The target is subunit IIA of the PTS cellobiose transporter from Lactobacillales.

Target sequence: MEMKLMEETENELLTVAMQIIIHAGNGRTKAQEAITAAKKMEFAAAKEHLKEAKENILLAHKAQTEVIQNEARGHNYESCLLFTHAQDHLMTITSEVNITRDLIDLFEIVSTR

Starting antibody Fv, numbered sequentially along each chain: VH: EVQLVESGGGLVKPGGSLRLSCAASGFTVSDYSMHWVRQTPEKRLEWVATIHAIVRFRYFPDSVKGRFTISRDNAKNSLYLQMNSLRAEDTAVYYCARDGESGYYSFTYGMGVWGQGTTVTVSS VL: DIVMTQTPLSLSVTPGQPASISCKSSQRLPDYVDGYFLNWYLQKPGQSPQLLIYYISRRFSGVPDRFSGSGSGTDFTLKISRVEAEDVGVYYCMQDALYPLTFGGGTKVEIK

Modelled complex:
């Protein structure tokens, strides 16, 4: 769907929105894999999944930061509902990843006393 | 085999213009963010231009903004840097580079593929 | 503009010995998940730059594990645990967080 949509439009924010959605989604998937591994007491694997989650979230935030910086330098963007959705998606998932990290840290402490 | 080959460098007088080309092979140039980076005679690296994948966002430092433009030709799988109102300080080796960031699926980052460079000399 | 300052400007190393290169940014680089868009490149004599490290500490494909990166905030470091002859060249750090993208001034590494 996203690839077909991109071929039919020239809005400058579509590529950014798609990158944000893809990377944030990958980040959430990796956070879900991390908590699954932690439930099995596989904390080294959980931490590797969290590292991957962090990298994906960081990529998504970089894309958002580029838009904000470019607008601050005077570039005008047409509004794009997909980009607005992407920003909301990113903020929610960033919070989810941070909470997942803290939950895994707590779970490890309690489980390995 | 992923490869970038720059061409179009040469000697030009101040105020002149020059167009650099970067031919890409082994990948589709429009699928990746692409950069121009120059290396001065003092061996400093300076970022010069970026064009983003797909939607073609373009970025430039203040030192070249308004004088340089960046573009792609999908039919020739090539990247271009148009340089106008050239100054002595634009003298450098110009590299094109592919970012790991793509418009669809990017899981790596940084300028992982570089060309060999083309030399631009701006002199009276 | 973010200025990236590298030290030392040059480094002569006995083969097999460690080397360390510092890169300092003129302001704190943005981070969202304790990560930073800070990269390291090597330009060997007569060659184009090549990517070594991205995201502070991630080795690019094919880069030996004797190369490692670290840092946070404004202070970043590239370490080579055992310098080899093929590691000779100029090392550049680069911030890729904010436009304009900026490189450090370079550190030349030579074999004694």

All structures and binding outcomes described here are computed, and none has been tested by experiment.

## Design 1: heavy-chain F57W + light-chain F37L

In the starting antibody, heavy-chain Phe57 in CDR-H2 rests against target Glu12 and Val16, and light-chain Phe37 in CDR-L1 against target Leu58, Leu59 and Lys62. With tryptophan and leucine in their places, the antibody outperforms the start in silico and becomes the working design.

The pose shifts. Trp57 keeps the old contacts and adds target Val67 and Tyr77, while Leu37 gives up target Leu59, which heavy-chain Phe107 now touches. The larger indole plausibly covers more surface, but neither replacement can be credited alone.

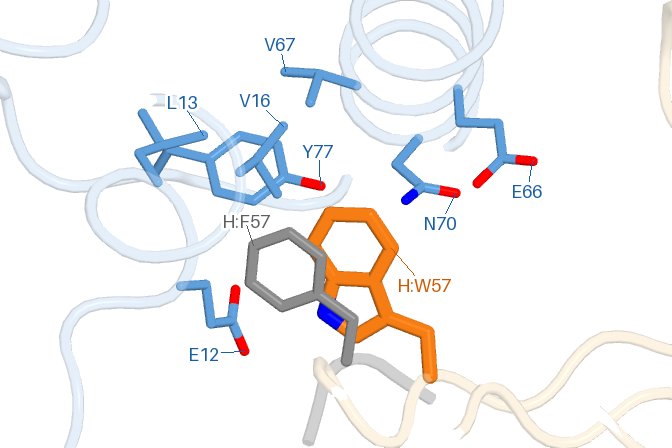
Heavy-chain F57W with target Glu12, Val16, Val67 and Tyr77, showing the old side chain in gray, the new one in orange and the target residues in blue. Dashes in these pictures mark polar contacts in a single prediction; the discussion ignores those that don't recur across predictions.

## Design 2: light-chain Y99T

Threonine replaces Tyr99 of CDR-L3, which lies against target Glu66 and makes backbone hydrogen bonds to target Gln69 and Arg73. Predicted affinity falls, so tyrosine stays. Thr99 keeps the backbone bonds and adds further hydrogen bonds to the same residues, but loses the packing against Glu66. The ring appears to be worth more than the added polar contacts.

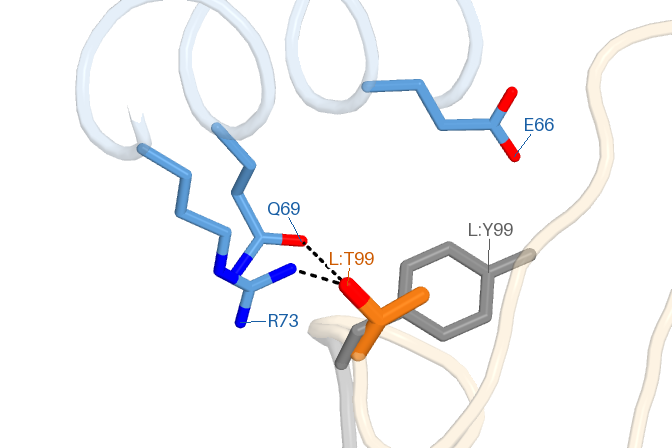
Light-chain Y99T beside target Glu66, Gln69 and Arg73.

## Design 3: light-chain S57G

Light-chain Ser57 in CDR-L2, which only grazes target Lys51, becomes glycine. The calculation finds little difference, and the working design keeps serine. Gly57 has no lasting contact with the target, suggesting that this side chain contributes little in the present pose.

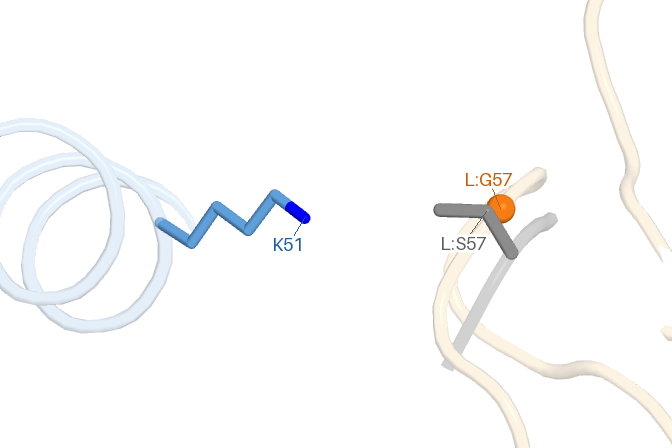
Light-chain S57G near target Lys51.

## Design 4: heavy-chain F107Y + T108L

These replacements are neighbors in CDR-H3, where Phe107 contacts target Leu59 and Thr108 brushes target Leu59 and Lys62. The pair is disfavored by the calculation and is dropped. Tyr107 lies against target Lys62 and hydrogen-bonds to Glu66, while Leu108 makes only marginal contact with Leu59. Light-chain Tyr99 also loses its backbone bond to target Arg73. The lost contacts may outweigh the new ones, although this design cannot assign the cost to either replacement.

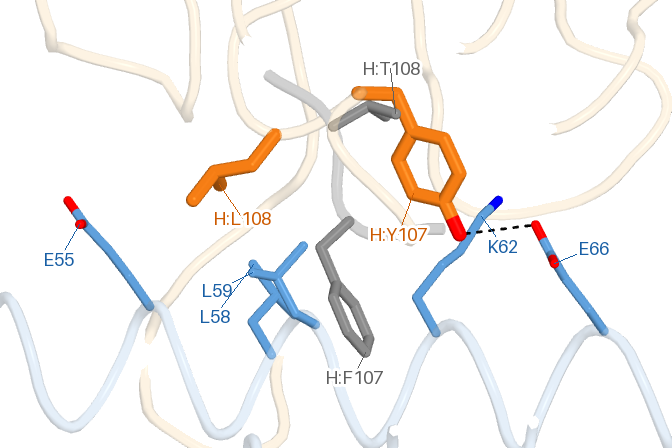
Heavy-chain F107Y + T108L with target Leu59, Lys62 and Glu66, the old binder overlaid on the new pose.

## Design 5: light-chain D96W

Tryptophan takes the place of Asp96 in CDR-L3, which forms both a salt bridge and a backbone hydrogen bond with target Lys62. Predicted affinity rises, and the replacement joins the working design.

Trp96 retains the backbone bond and packs against target Leu59, and light-chain Ser57 gains a hydrogen bond to target Lys51. Surface salt bridges compete with water and often yield little net energy, so covering a leucine is plausibly a good exchange.

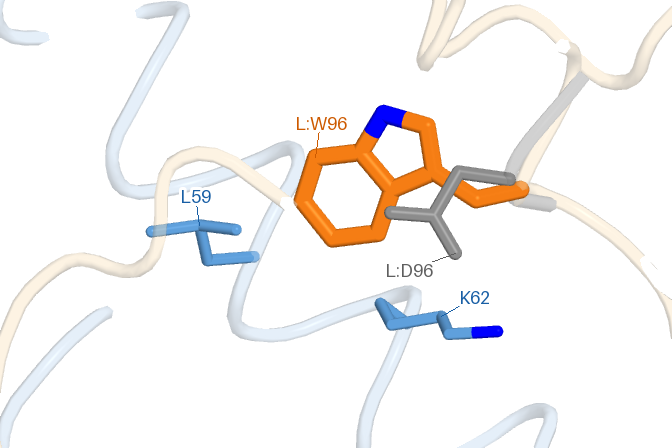
Light-chain D96W with target Leu59 and Lys62.

## Design 6: heavy-chain W57I + light-chain Y32H

Heavy-chain Trp57 now hydrogen-bonds to target Glu12 and lies across Glu12, Val16, Glu66, Val67, Asn70 and Tyr77. Light-chain Tyr32 in CDR-L1 contacts target His61. Changing them to isoleucine and histidine makes predicted affinity fall sharply, and neither is kept. The antibody can no longer be placed reliably on the target. Isoleucine is probably too small to span the indole's patch, but His32 may share the blame.

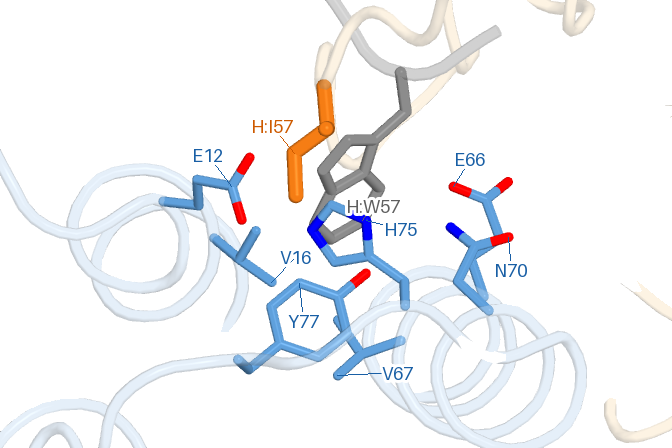
The site of heavy-chain W57I, with target Glu12, Val16, Val67 and Asn70.

## Design 7: heavy-chain W57I + Y104T

Isoleucine again replaces the broadly packed Trp57, this time alongside threonine for CDR-H3 Tyr104, which makes a backbone hydrogen bond to target Gln19. The design underperforms in silico by a wide margin and is set aside. No dependable binding mode emerges. The shared W57I is the natural suspect in this design and the previous one, though neither isolates it.

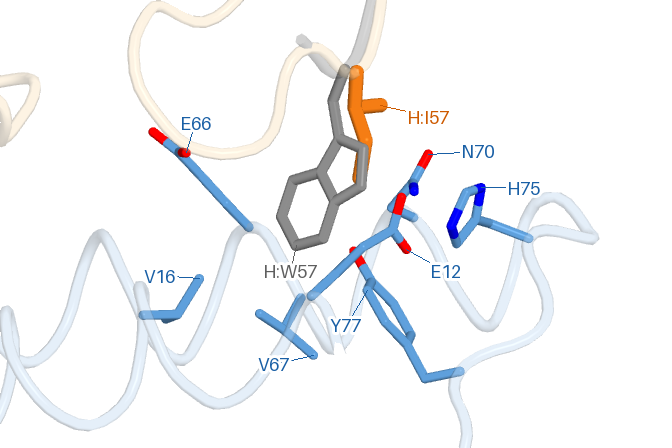
Heavy-chain W57I, drawn with target Glu12, Val16, Glu66 and Tyr77.

## Design 8: heavy-chain F107Y

Tyrosine alone replaces Phe107, which in the working design contacts target Asn56 and Leu59. Predicted affinity is essentially unchanged, and phenylalanine remains. Tyr107 packs against target Lys62 and Glu66 and hydrogen-bonds to the latter. Meanwhile heavy-chain Trp57 loses its contact with Glu66, and light-chain Ser57 its bond to target Lys51, so gains and losses seem to cancel. This points toward T108L as the cost in design 4, with the caveat that the working design has since changed.

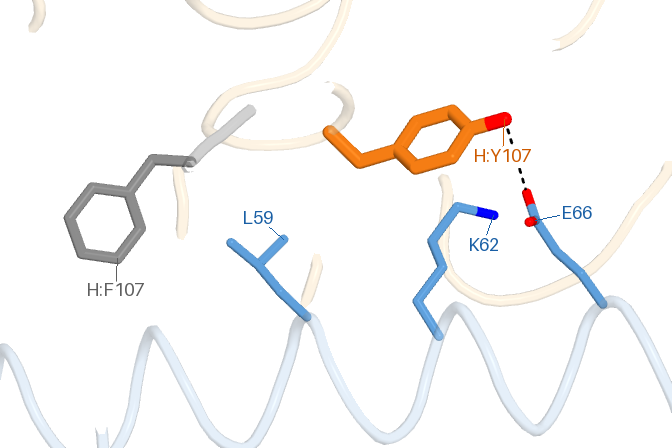
Heavy-chain F107Y with target Leu59, Lys62 and Glu66, the old binder superimposed on the new pose.

## Design 9: heavy-chain F107T + light-chain P100W

Threonine removes the Phe107 ring from target Asn56 and Leu59, and tryptophan replaces CDR-L3 Pro100, which has no persistent target contact. The calculation strongly disfavors the combination, leaving the working design as it was. The modeled complex is too uncertain to supply contacts. Loss of aromatic packing, loss of a loop-shaping proline or crowding by the indole could each be responsible.

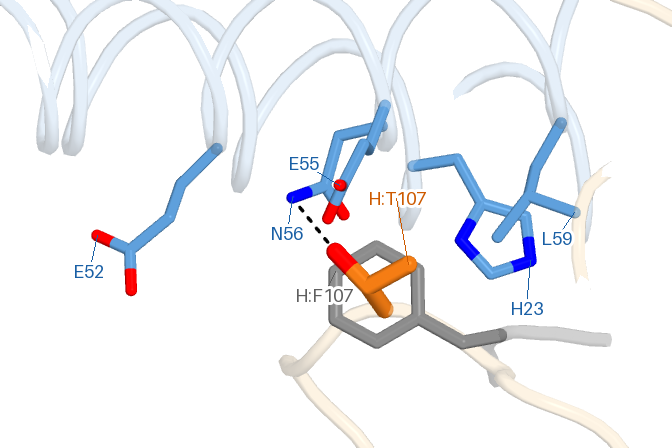
The site of heavy-chain F107T, with target His23, Glu55, Asn56 and Leu59.

## Design 10: heavy-chain H52L

His52 in CDR-H2, in light contact with target Gln19 and Glu66, becomes leucine. This design underperforms in silico and is not retained. Leu52 packs against target Glu66 and Asn70, but the antibody adopts a different pose. Histidine may suit these polar surroundings, or support the loop, in a way that leucine cannot.

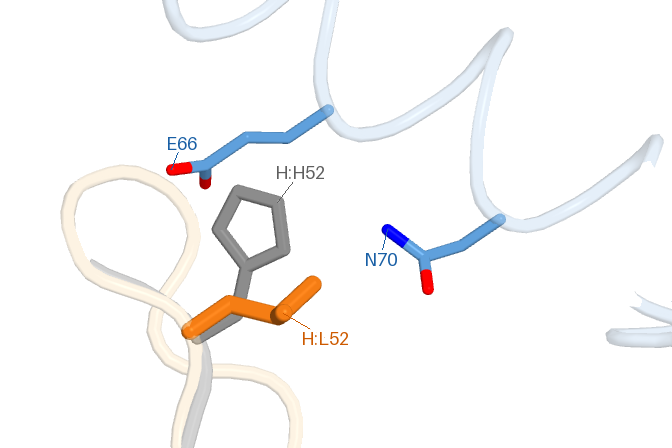
Heavy-chain H52L with target Glu66 and Asn70, the old binder overlaid on the new pose.

## Design 11: heavy-chain W57Y + light-chain Y99D

Tyrosine replaces Trp57 over the patch around target Val16 and Val67. Aspartate replaces Tyr99, which now packs against and hydrogen-bonds to target Glu66 and makes a backbone bond to Gln69. Predicted affinity falls steeply, and both replacements are discarded. With no trustworthy pose, the cause remains conjecture: the smaller ring may cover too little, and Asp99 may repel Glu66.

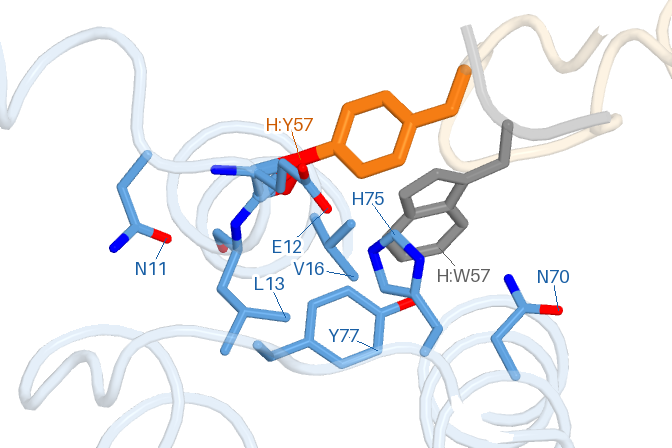
Heavy-chain W57Y, shown with target Glu12, Leu13, Val16, Asn70 and Tyr77.

## Design 12: heavy-chain I54W

Ile54 of CDR-H2, which rests on target Thr15, is enlarged to tryptophan. The result is about level with the working design in silico, and isoleucine is kept. Trp54 leaves Thr15 and only skims target Gln19, while heavy-chain Arg56 gains a salt bridge to target Glu8 and a backbone hydrogen bond to Glu12. These gains may offset the lost packing, but the added bulk itself seems to find little surface to cover.

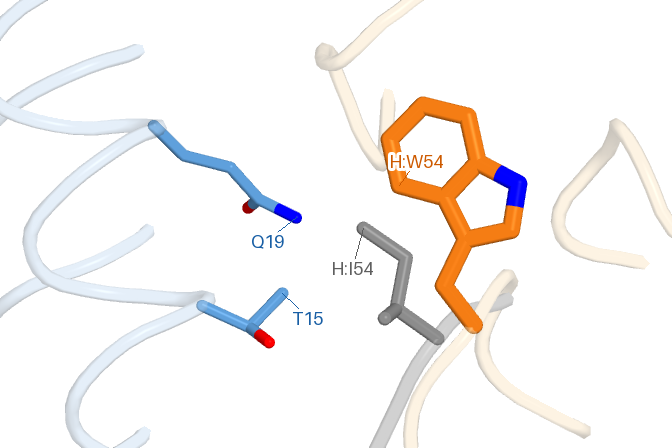
Heavy-chain I54W beside target Thr15 and Gln19.

## Design 13: heavy-chain H52T

A small polar residue now stands in for His52 at the fringe of target Gln19 and Glu66. Threonine is heavily disfavored by the calculation, so histidine stays. No reliable complex is obtained, and the sparse contacts of His52 do not explain so large an effect. Together with the leucine result, this suggests that the imidazole's shape matters and that polarity alone is insufficient.

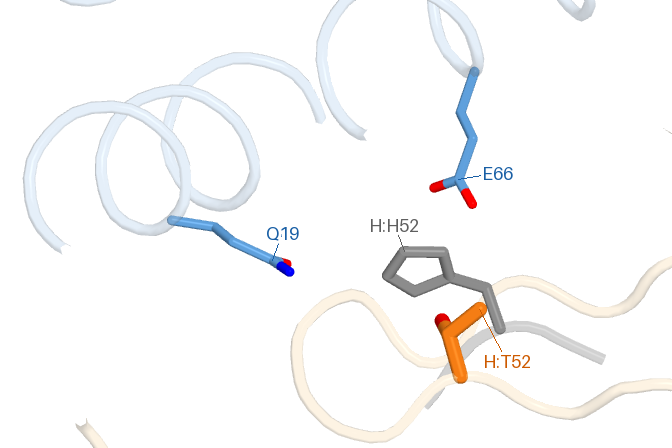
The site of heavy-chain H52T, with target Gln19 and Glu66.

## Design 14: light-chain Y99T

The replacement from design 2 recurs with light-chain Trp96 present and with Tyr99 engaging target Glu66 and Gln69. This time the fall in predicted affinity is large, and tyrosine is again retained. The antibody finds no well-defined position on the target. Both threonine designs are consistent with a need for the ring against Glu66, while the size of the penalty apparently depends on the surrounding loop.

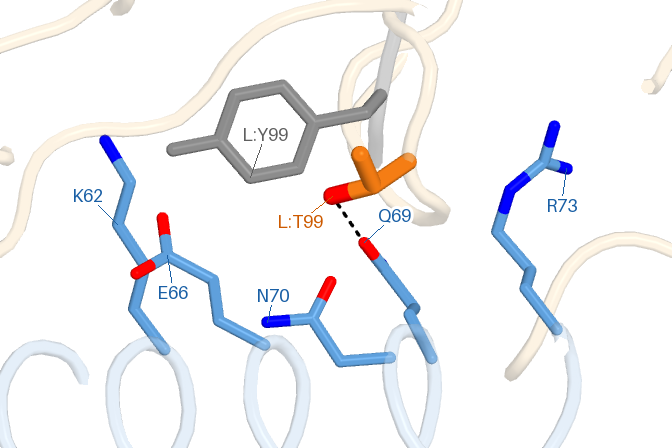
Light-chain Y99T with target Lys62, Glu66, Gln69 and Arg73.

## Design 15: heavy-chain Y59R

Arginine replaces Tyr59 of CDR-H2, which makes glancing contact with target Glu66, Asn70 and Arg73. In silico the variant greatly underperforms the working design and is rejected. Its placement is too doubtful to interpret. A positive charge near Arg73 could be unfavorable, or the ring could be bracing neighboring binder residues.

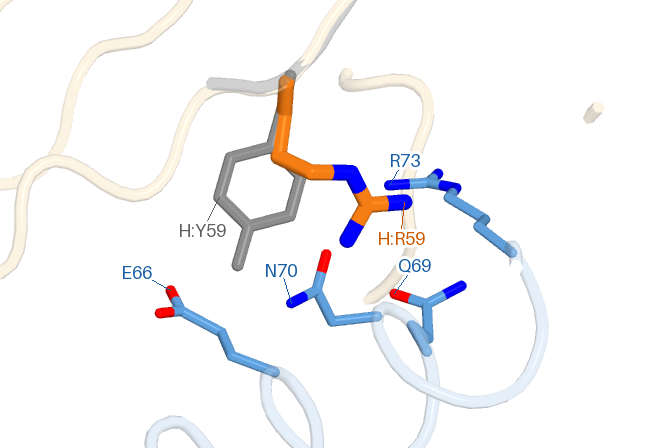
Heavy-chain Y59R with target Glu66, Gln69, Asn70 and Arg73, the variant superimposed on the earlier design's pose.

## Design 16: light-chain Y55N + R58F

In CDR-L2, Tyr55 contacts target Glu55 and Leu59. Arg58 forms salt bridges with target Glu48 and Glu55, but also lies against the like-charged Lys51. Asparagine and phenylalanine at these positions are disfavored by the calculation and are not carried forward.

Asn55 touches target Leu58, and Phe58 lies along target Lys51, Lys54 and Glu55. Light-chain Ser57 loses its bond to Lys51, and light-chain Trp96 its contact with Leu59. Relieving the repulsion probably fails to repay the lost salt bridges and packing, though the two replacements cannot be separated.

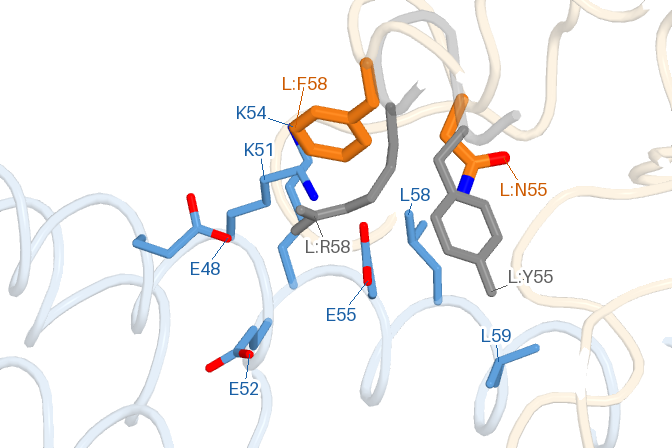
Light-chain Y55N + R58F with target Glu48, Lys51, Lys54, Glu55, Leu58 and Leu59.

## Design 17: light-chain L101Y

Leu101 in CDR-L3, which makes no sustained contact with the target, becomes tyrosine. The calculation favors the replacement, and it enters the working design.

Tyr101 packs against target Lys62 and hydrogen-bonds to it. In the heavy chain, His52 now packs against target Glu66, Tyr59 bonds to the Glu66 backbone, and Trp57 trades target Tyr77 for Leu13. Light-chain Trp96 and Leu98 lose contact with target Leu59 and Gln69, respectively. The longer side chain probably bridges a gap that leucine leaves open, offering a ring to the lysine's hydrocarbon stem and a hydroxyl to its amine.

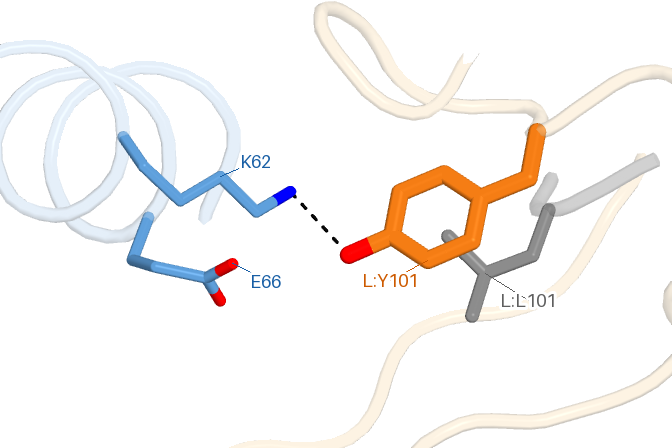
Light-chain L101Y with target Lys62 and Glu66.

## The resulting antibody and the target's preferences

Design 17 is the best overall, combining heavy-chain F57W with light-chain F37L + D96W + L101Y. It far outperforms the starting antibody in silico, although confidence in its modeled interface is only moderate.

Final sequence: VH: EVQLVESGGGLVKPGGSLRLSCAASGFTVSDYSMHWVRQTPEKRLEWVATIHAIVRWRYFPDSVKGRFTISRDNAKNSLYLQMNSLRAEDTAVYYCARDGESGYYSFTYGMGVWGQGTTVTVSS VL: DIVMTQTPLSLSVTPGQPASISCKSSQRLPDYVDGYLLNWYLQKPGQSPQLLIYYISRRFSGVPDRFSGSGSGTDFTLKISRVEAEDVGVYYCMQWALYPYTFGGGTKVEIK

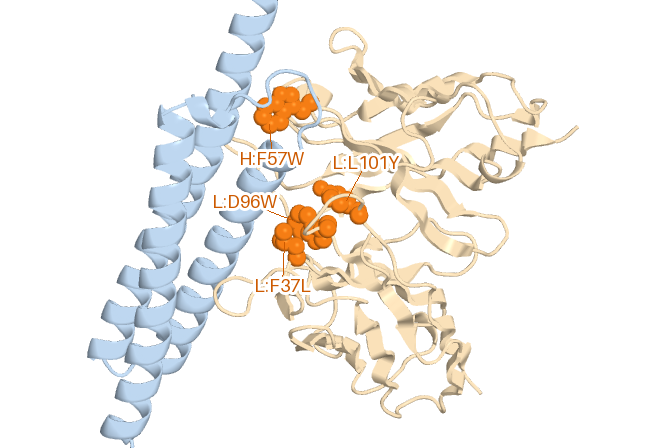
The whole final complex, with the target in pale blue, the binder in pale orange and the side chains that differ from the start as orange spheres.

The predictions favor aromatic side chains that lie across this helical, highly charged surface and also hydrogen-bond to it. Target Lys62 and Glu66 form the center. Lys62 is surrounded by light-chain Leu37, Trp96 and Tyr101, and tryptophan is preferred at position 96 even over a salt-bridging aspartate. Glu66 is met by light-chain Tyr99 and heavy-chain His52, Trp57 and Tyr59. Heavy-chain position 57 appears to suit a broad ring that also reaches target Glu12, Leu13, Val16 and Val67, although all the evidence there comes from paired replacements.

Complementary charges sit around this center. Heavy-chain Arg56 pairs with target Glu8 and Glu12, light-chain Asp34 with target Arg101, and light-chain Arg58 with target Glu48 and Glu55. The calculation favors keeping Arg58 together with light-chain Tyr55, which covers target Glu55 and Leu58.

The predictions argue against trading the ring at light-chain position 99 for a small polar residue, and against treating heavy-chain His52 or Tyr59 as dispensable because their contacts look slight. Extra bulk at heavy-chain position 54 and an added hydroxyl at heavy-chain position 107 bring no clear predicted gain. Larger side chains are favored where they reach new target surface while the rings around Glu66 stay in place.